# A minibinder against a bacterial cyclic nucleotide-binding protein

The binder covers a mostly helical surface of its target, a bacterial cyclic nucleotide-binding domain-containing protein, where hydrophobic side chains are bordered by charged ones. It is a 64-residue design that lays two helices across this patch.

Target sequence: MTPSEKIFSLKGILPFNRLRDSELILIAEITKYRSYAPGEKITSAGRILPKLYITIDGELTAEGPENGEKFPVPQVFGVESLLMDHPIIHSLSASEPGGANCLLINKGHFFTIMYECPELVIGFAETINYSPRIFFQILE

Starting binder: MSDEERLRELKRTLEELEELIEEYEEKIKKADEEEAEFLRIMLELIKRGKERYERMIREVEERL

Backbone model:
């Protein structure tokens, strides 16, 4: 995926749509593209997510380990894990039948862009709905 | 983009950061301990953004 294609995709995604082209260039440089086949498992329940997942096409699904309960996964997912290191309660997979195409940001790069792009901090502060019990295990 | 337009843009964003700081400080007062921990991490990031914008504003003002 070219940098220009990444920038175009990010302009349509809250909170990245707040950013100027210069900021989007930085983010395009640090993101890695991943394509997941329908039903492909991304991570197991009980793991700490090491990356931010930005779904640019398709959909991700979270599924409970015991009763198969499924939850919609936000287009931008994993901020709480990166900030708090709480394990995810559910397994994470690409939805069927469409799969998912994602841009991935590792934890170190995530904090770099939060420091370099204050508009991104504003966007996350306005859009993050703190509901840790839905997706993440709260640790003592 | 002129320095004057850039300065107005920076000051508008700084005002947003200041409003968020006040909002987060109030939310922390009402939050349980675990929510407050999350809010404090976010508040630190917001405050660093404010400091960055204050520096950027000074730099533009020095050119005018």
């Amino acid at each position: 995926m070219t940098p220009s294609e990444k920038i175009f995709s990010l302009k349509g995604i809250l909170p990245f749509n707040r950013l100027r082209d210069s900021e989007l260039i930085l983010i395009a440089e640090i993101t890695k593209y991943r394509s997941y086949a329908p039903g492909e498992k991304i991570t197991s329940a009980g793991r700490i997510l090491p990356k931010l997942y930005i779904t640019i096409d398709g959909e991700l699904t979270a599924e409970g380990p015991e009763n198969g309960e499924k939850f919609p996964v936000p287009q931008v997912f994993g901020v709480e894990s990166l900030l708090m290191d709480h394990p995810i309660i559910h397994s994470l997979s690409a939805s069927e039948p469409g799969g998912a195409n994602c841009l991935l940001i590792n934890k170190g790069h995530f904090f770099t862009i939060m420091y370099e792009c204050p508009e991104l901090v504003i966007g996350f502060a306005e859009t993050i709905n703190y509901s840790p019990r839905i997706f993440f295990q709260i640790l003592e | 983009m002129s320095d004057e337009e850039r300065l107005r843009e920076l000051k508008r964003t700084l005002e947003e950061l200041e409003e968020l700081i006040e909002e987060y400080e109030e939310k922390i007062k009402k939050a349980d301990e675990e929510e407050a921990e999350f809010l404090r991490i976010m508040l630190e990031l917001i405050k660093r953004g404010k400091e960055r914008y204050e520096r950027m504003i000074r730099e533009v003002e020095e050119r005018l």

All structures and outcomes here are computed, by comparing predicted interfaces, and none is measured. Each round alters the incumbent, the best design so far, and is judged against it. Changes always refer to binder residues.

## The hydrophobic face of helix 2

Round 1 combines R6Y, F38L and L45I, giving a far poorer predicted binder. The pose shifts, and position 6 leaves target R20 for R47 and I48. Position 38 loses its packing on target L83, M84 and I128, while position 45 trades M114, Y115 and V121 for F111. Reshaping both hydrophobic side chains may unseat the helix, though no change is isolated.

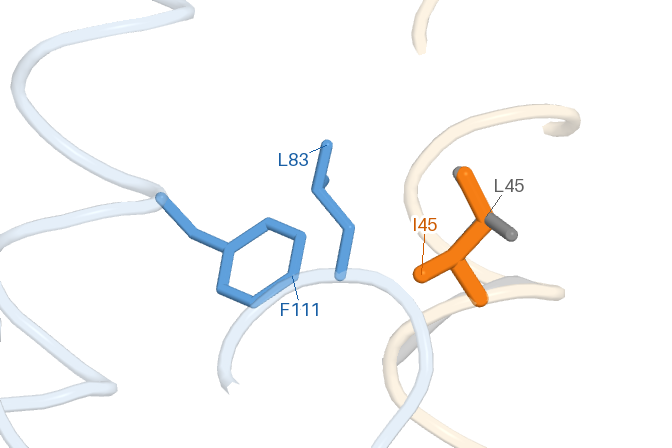
L45I near target L83 and F111, with the old binder laid onto the new pose; the old side chain is gray, the new one orange and the target's residues blue. Here and below, any dashes link polar atoms that lie close in one sampled model; the text counts only contacts that most of the models share.

With E16D, F38Y and R48Q, round 2 is a poorer predicted binder. Y38 still packs on target L83 and M84, adds E80 and hydrogen-bonds to the I128 backbone. However, the shorter D16 loses the salt bridge to target R18, Q48 only grazes Y115, and binder L45 slips off M114 and Y115.

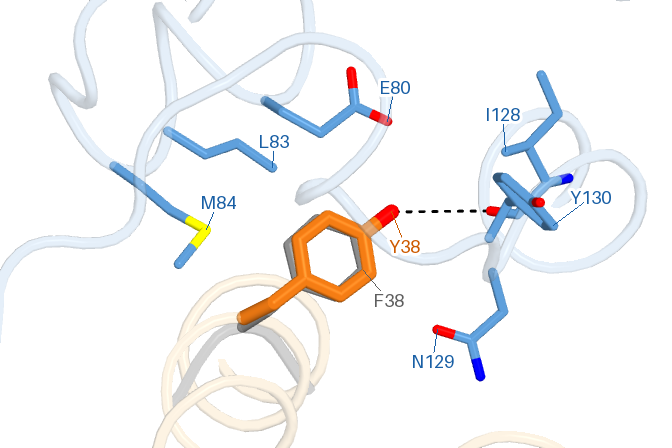
F38Y with target E80, L83, M84, I128, N129 and Y130.

Round 3 tries L45D alone, and the predicted binder is far poorer. Leucine packs on target M114, Y115 and V121, whereas the aspartate variant cannot be placed with confidence. Burying a charge among these side chains is probably too costly.

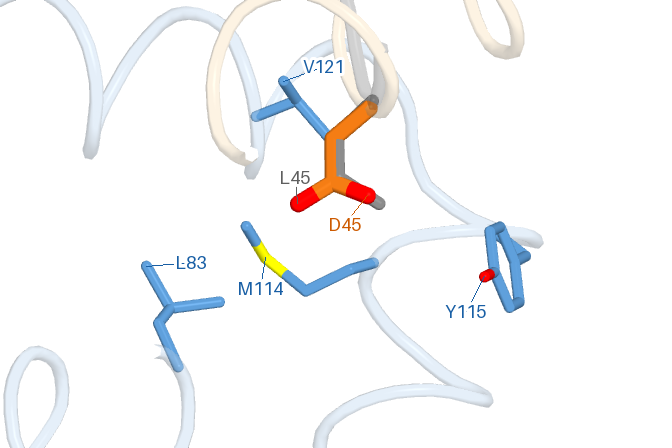
L45D laid onto the earlier design's pose, beside target L83, M114, Y115 and V121.

## Helix 1 and the edges of helix 2

E35R, in round 4, makes a far poorer predicted binder. Glutamate has no stable target contact here, while arginine hydrogen-bonds to the backbone of target Y130. Binder E16 also comes near the like-charged target E119, but these contacts hardly explain so large a drop.

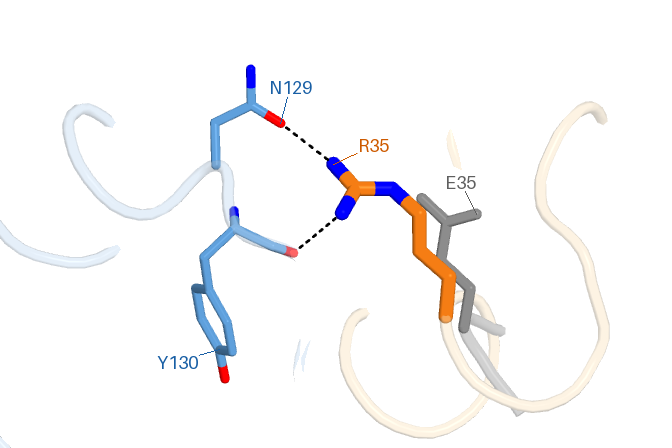
E35R with target N129 and Y130.

Round 5 makes L20I, a poorer predicted binder. Leucine packs on target I122 and A125; isoleucine keeps I122 but exchanges A125 for E126, and binder I46 now touches A125. Branching nearer the backbone may fit this spot less well.

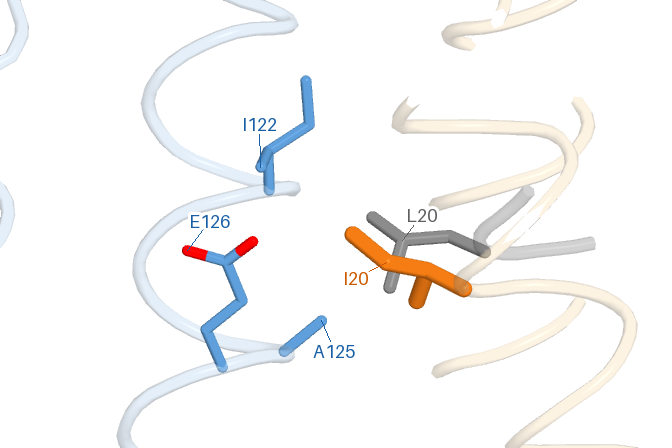
L20I with target I122, A125 and E126.

In round 6, R48W yields a poorer predicted binder. Both side chains pack on target Y115, and binder E34 gains a hydrogen bond to target H86. The larger ring finds no new partner, though the contacts leave the decline unexplained.

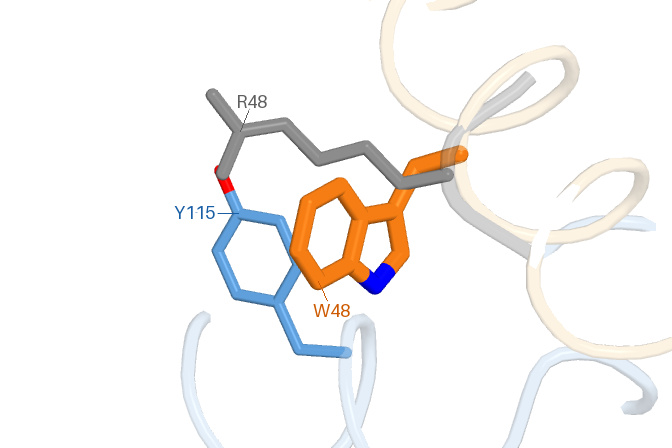
R48W beside target Y115.

Round 7 brings together E16D, L20F and E35N for a far poorer predicted binder. F20 retains target I122 and A125, and N35 merely brushes P132. D16 again loses the salt bridge to target R18, now sitting against the acidic E119. Amid other shifts, binder L45 loses Y115 and binder R52 loses P118.

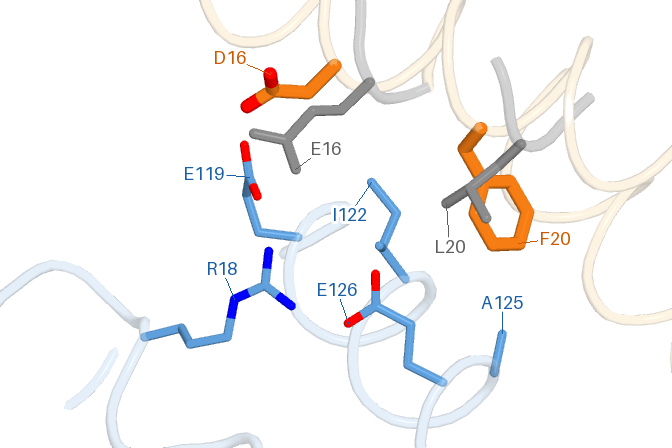
L20F and E16D with target R18, E119, I122, A125 and E126.

## Across the central patch

Round 8 tests F38I, an about equally good predicted binder that leaves the incumbent in place. Isoleucine keeps target L83 and M84, drops I128, and picks up E80 and Y130. An aromatic ring therefore seems dispensable if the patch stays covered.

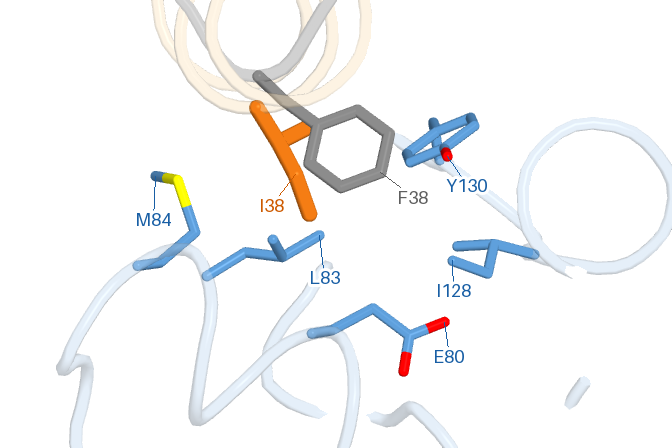
F38I with target E80, L83, M84, I128 and Y130.

L17V makes round 9 a far poorer predicted binder. Valine still packs on target I122, but elsewhere binder E16 loses its salt bridge to R18, L45 loses M114, and I46 moves from V121 to A125. The shorter side chain may let both helices settle differently.

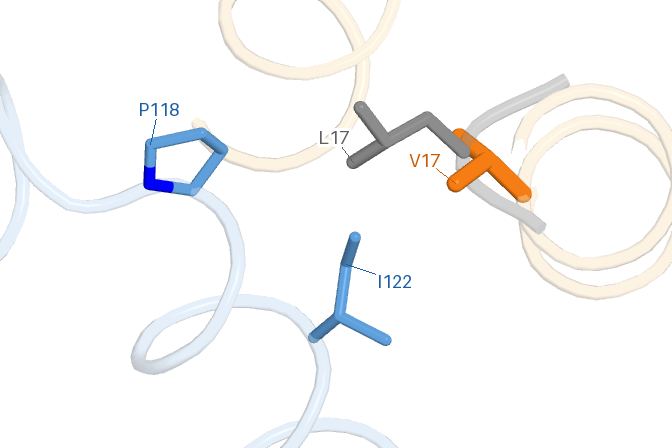
L17V with target P118 and I122.

Round 10 introduces R52Q, a better predicted binder and the new incumbent. Glutamine keeps the packing on target P118 and gives up arginine's salt bridge to E116. Binder I46 also loses V121, and binder E16 nears E119. The contacts do not explain the gain, but that salt bridge appears expendable.

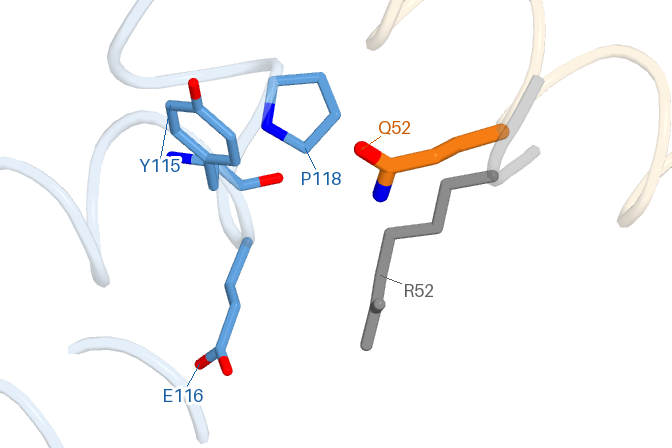
R52Q with target Y115, E116 and P118.

Together, E34T, M42W and G49M give a far poorer predicted binder in round 11. No reliable pose emerges. In the incumbent, M42 packs among target L83, F124, A125 and I128, G49 skims P118, and E34 lightly touches M84 and H86. Added bulk at 42 or 49 could plausibly force the surfaces apart.

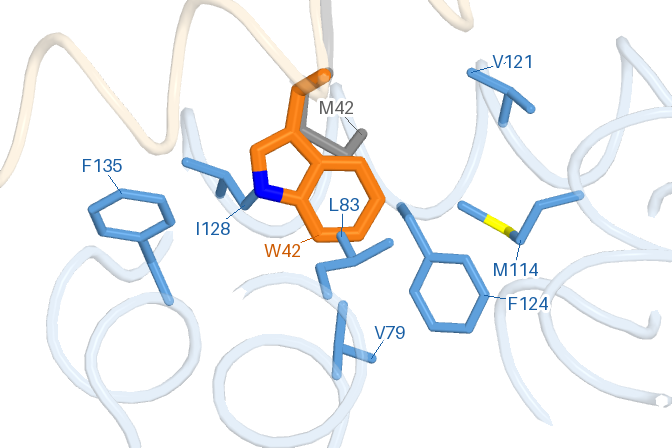
M42W laid onto the earlier design's pose, among target V79, L83, M114, V121, F124, I128 and F135.

## Around target M84, Y115 and A125

Round 12 combines E34Y, E37R and R48H, and this better predicted binder becomes the incumbent. Where glutamate made only glancing contact, Y34 packs on target M84, H86 and L139 and hydrogen-bonds to E80. R37 stays on M84. H48 still packs on Y115, here without arginine's hydrogen bond to its backbone. Tyrosine's broader contact may help, as may removing negative charges near E80, but the three changes share the credit.

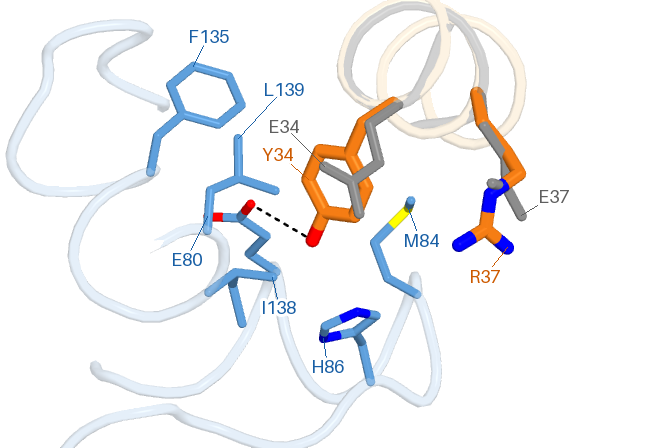
E34Y and E37R with target E80, M84, H86, F135, I138 and L139.

R6F, Y24Q and Y53F produce a far poorer predicted binder in round 13. F6 leaves the like-charged target R20 without finding a steady partner, and F53 stays on P118. Q24 only grazes target N129, losing tyrosine's packing on A125 and hydrogen bond to its backbone. Binder I46 loses A125 too, so uncovering that residue is a plausible cause.

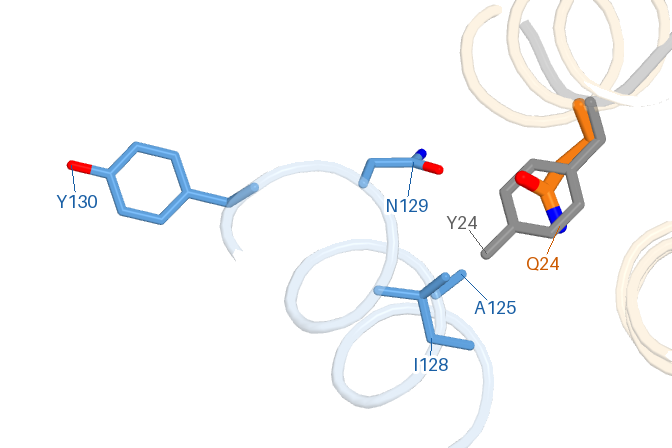
Y24Q with target A125, I128, N129 and Y130.

Round 14, with Y24V, E35W and L45Q, is a far poorer predicted binder. The model finds no dependable pose. Position 35 had no steady contact to lose, but the changes remove the tyrosine on target A125 and put a polar amide where leucine met M114, Y115 and V121. Either could be disruptive.

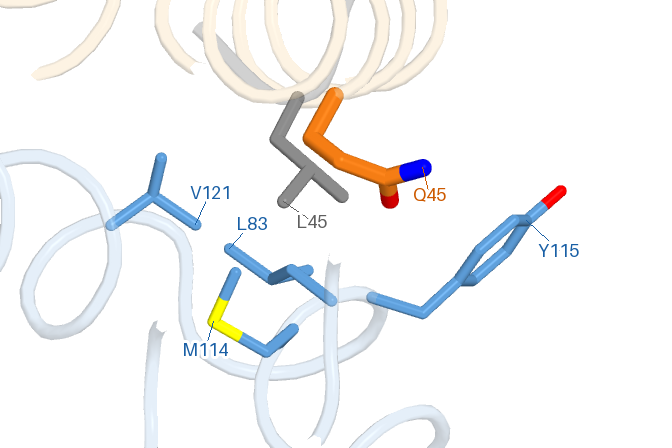
L45Q with target L83, M114, Y115 and V121.

In round 15, E23Q, L45Y and I46L make a better predicted binder, which takes over as incumbent. Position 23, previously without a stable contact, now hydrogen-bonds to target N129. Y45 covers M114, Y115 and V121 as leucine did, and L46 reaches V121 as well as the A125 that isoleucine touched.

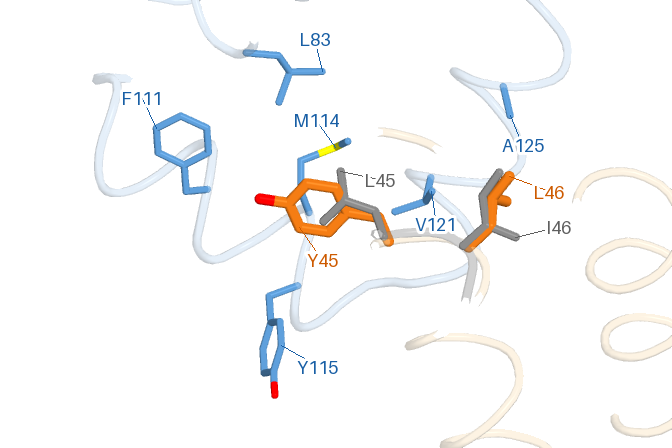
L45Y and I46L with target L83, F111, M114, Y115, V121 and A125.

Round 16 applies the reversal Y45L, and the predicted binder is neither clearly better nor poorer, so Y45 stays. Both residues pack on target M114, Y115 and V121, and binder Y34 adds I138. This suggests that the previous gain comes mainly from E23Q, I46L or both.

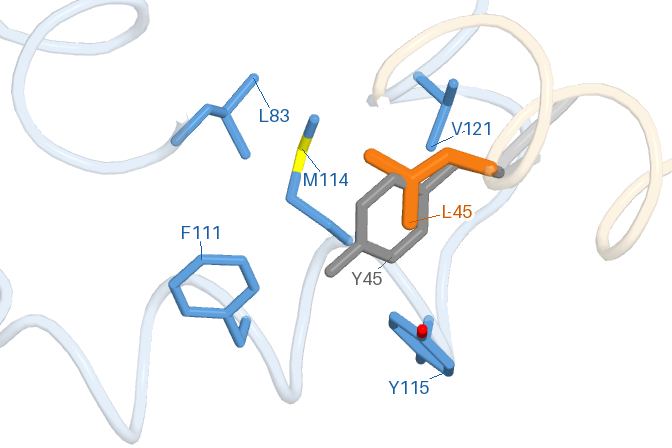
Y45L with target L83, F111, M114, Y115 and V121.

## The whole interface

The best design is that of round 15, carrying E23Q, E34Y, E37R, L45Y, I46L, R48H and R52Q. It is a far better predicted binder than the start, and its interface is modelled with confidence.

Final binder: MSDEERLRELKRTLEELEELIEQYEEKIKKADEYEARFLRIMLEYLKHGKEQYERMIREVEERL

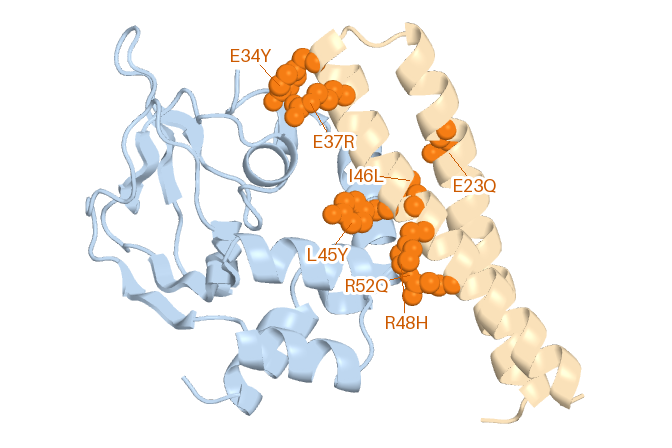
The whole final complex, with the target pale blue, the binder pale orange and the side chains that differ from the start as orange spheres.

The predictions favor a continuous hydrophobic face on helix 2. That means phenylalanine or isoleucine at 38 against target L83 and M84, methionine at 42 near F124 and I128, leucine or tyrosine at 45 against M114, Y115 and V121, and leucine at 46 over V121 and A125. On helix 1 they favor leucines at 17 and 20 against target I122, Y24 on A125, and E16 within reach of R18. The support for M42, L46, Y24 and E16 comes from combined changes.

At the rim, they favor side chains that can hydrogen-bond: Q52 beside target P118 and, within their combinations, Q23 at N129, Y34 at E80, R37 on M84 and H48 on Y115.

The predictions argue against aspartate at 45, valine at 17, isoleucine at 20, arginine at 35 and tryptophan at 48. More tentatively, they discourage shortening E16, replacing Y24 with a smaller residue, placing glutamine at 45, and adding bulk at 42 or 49.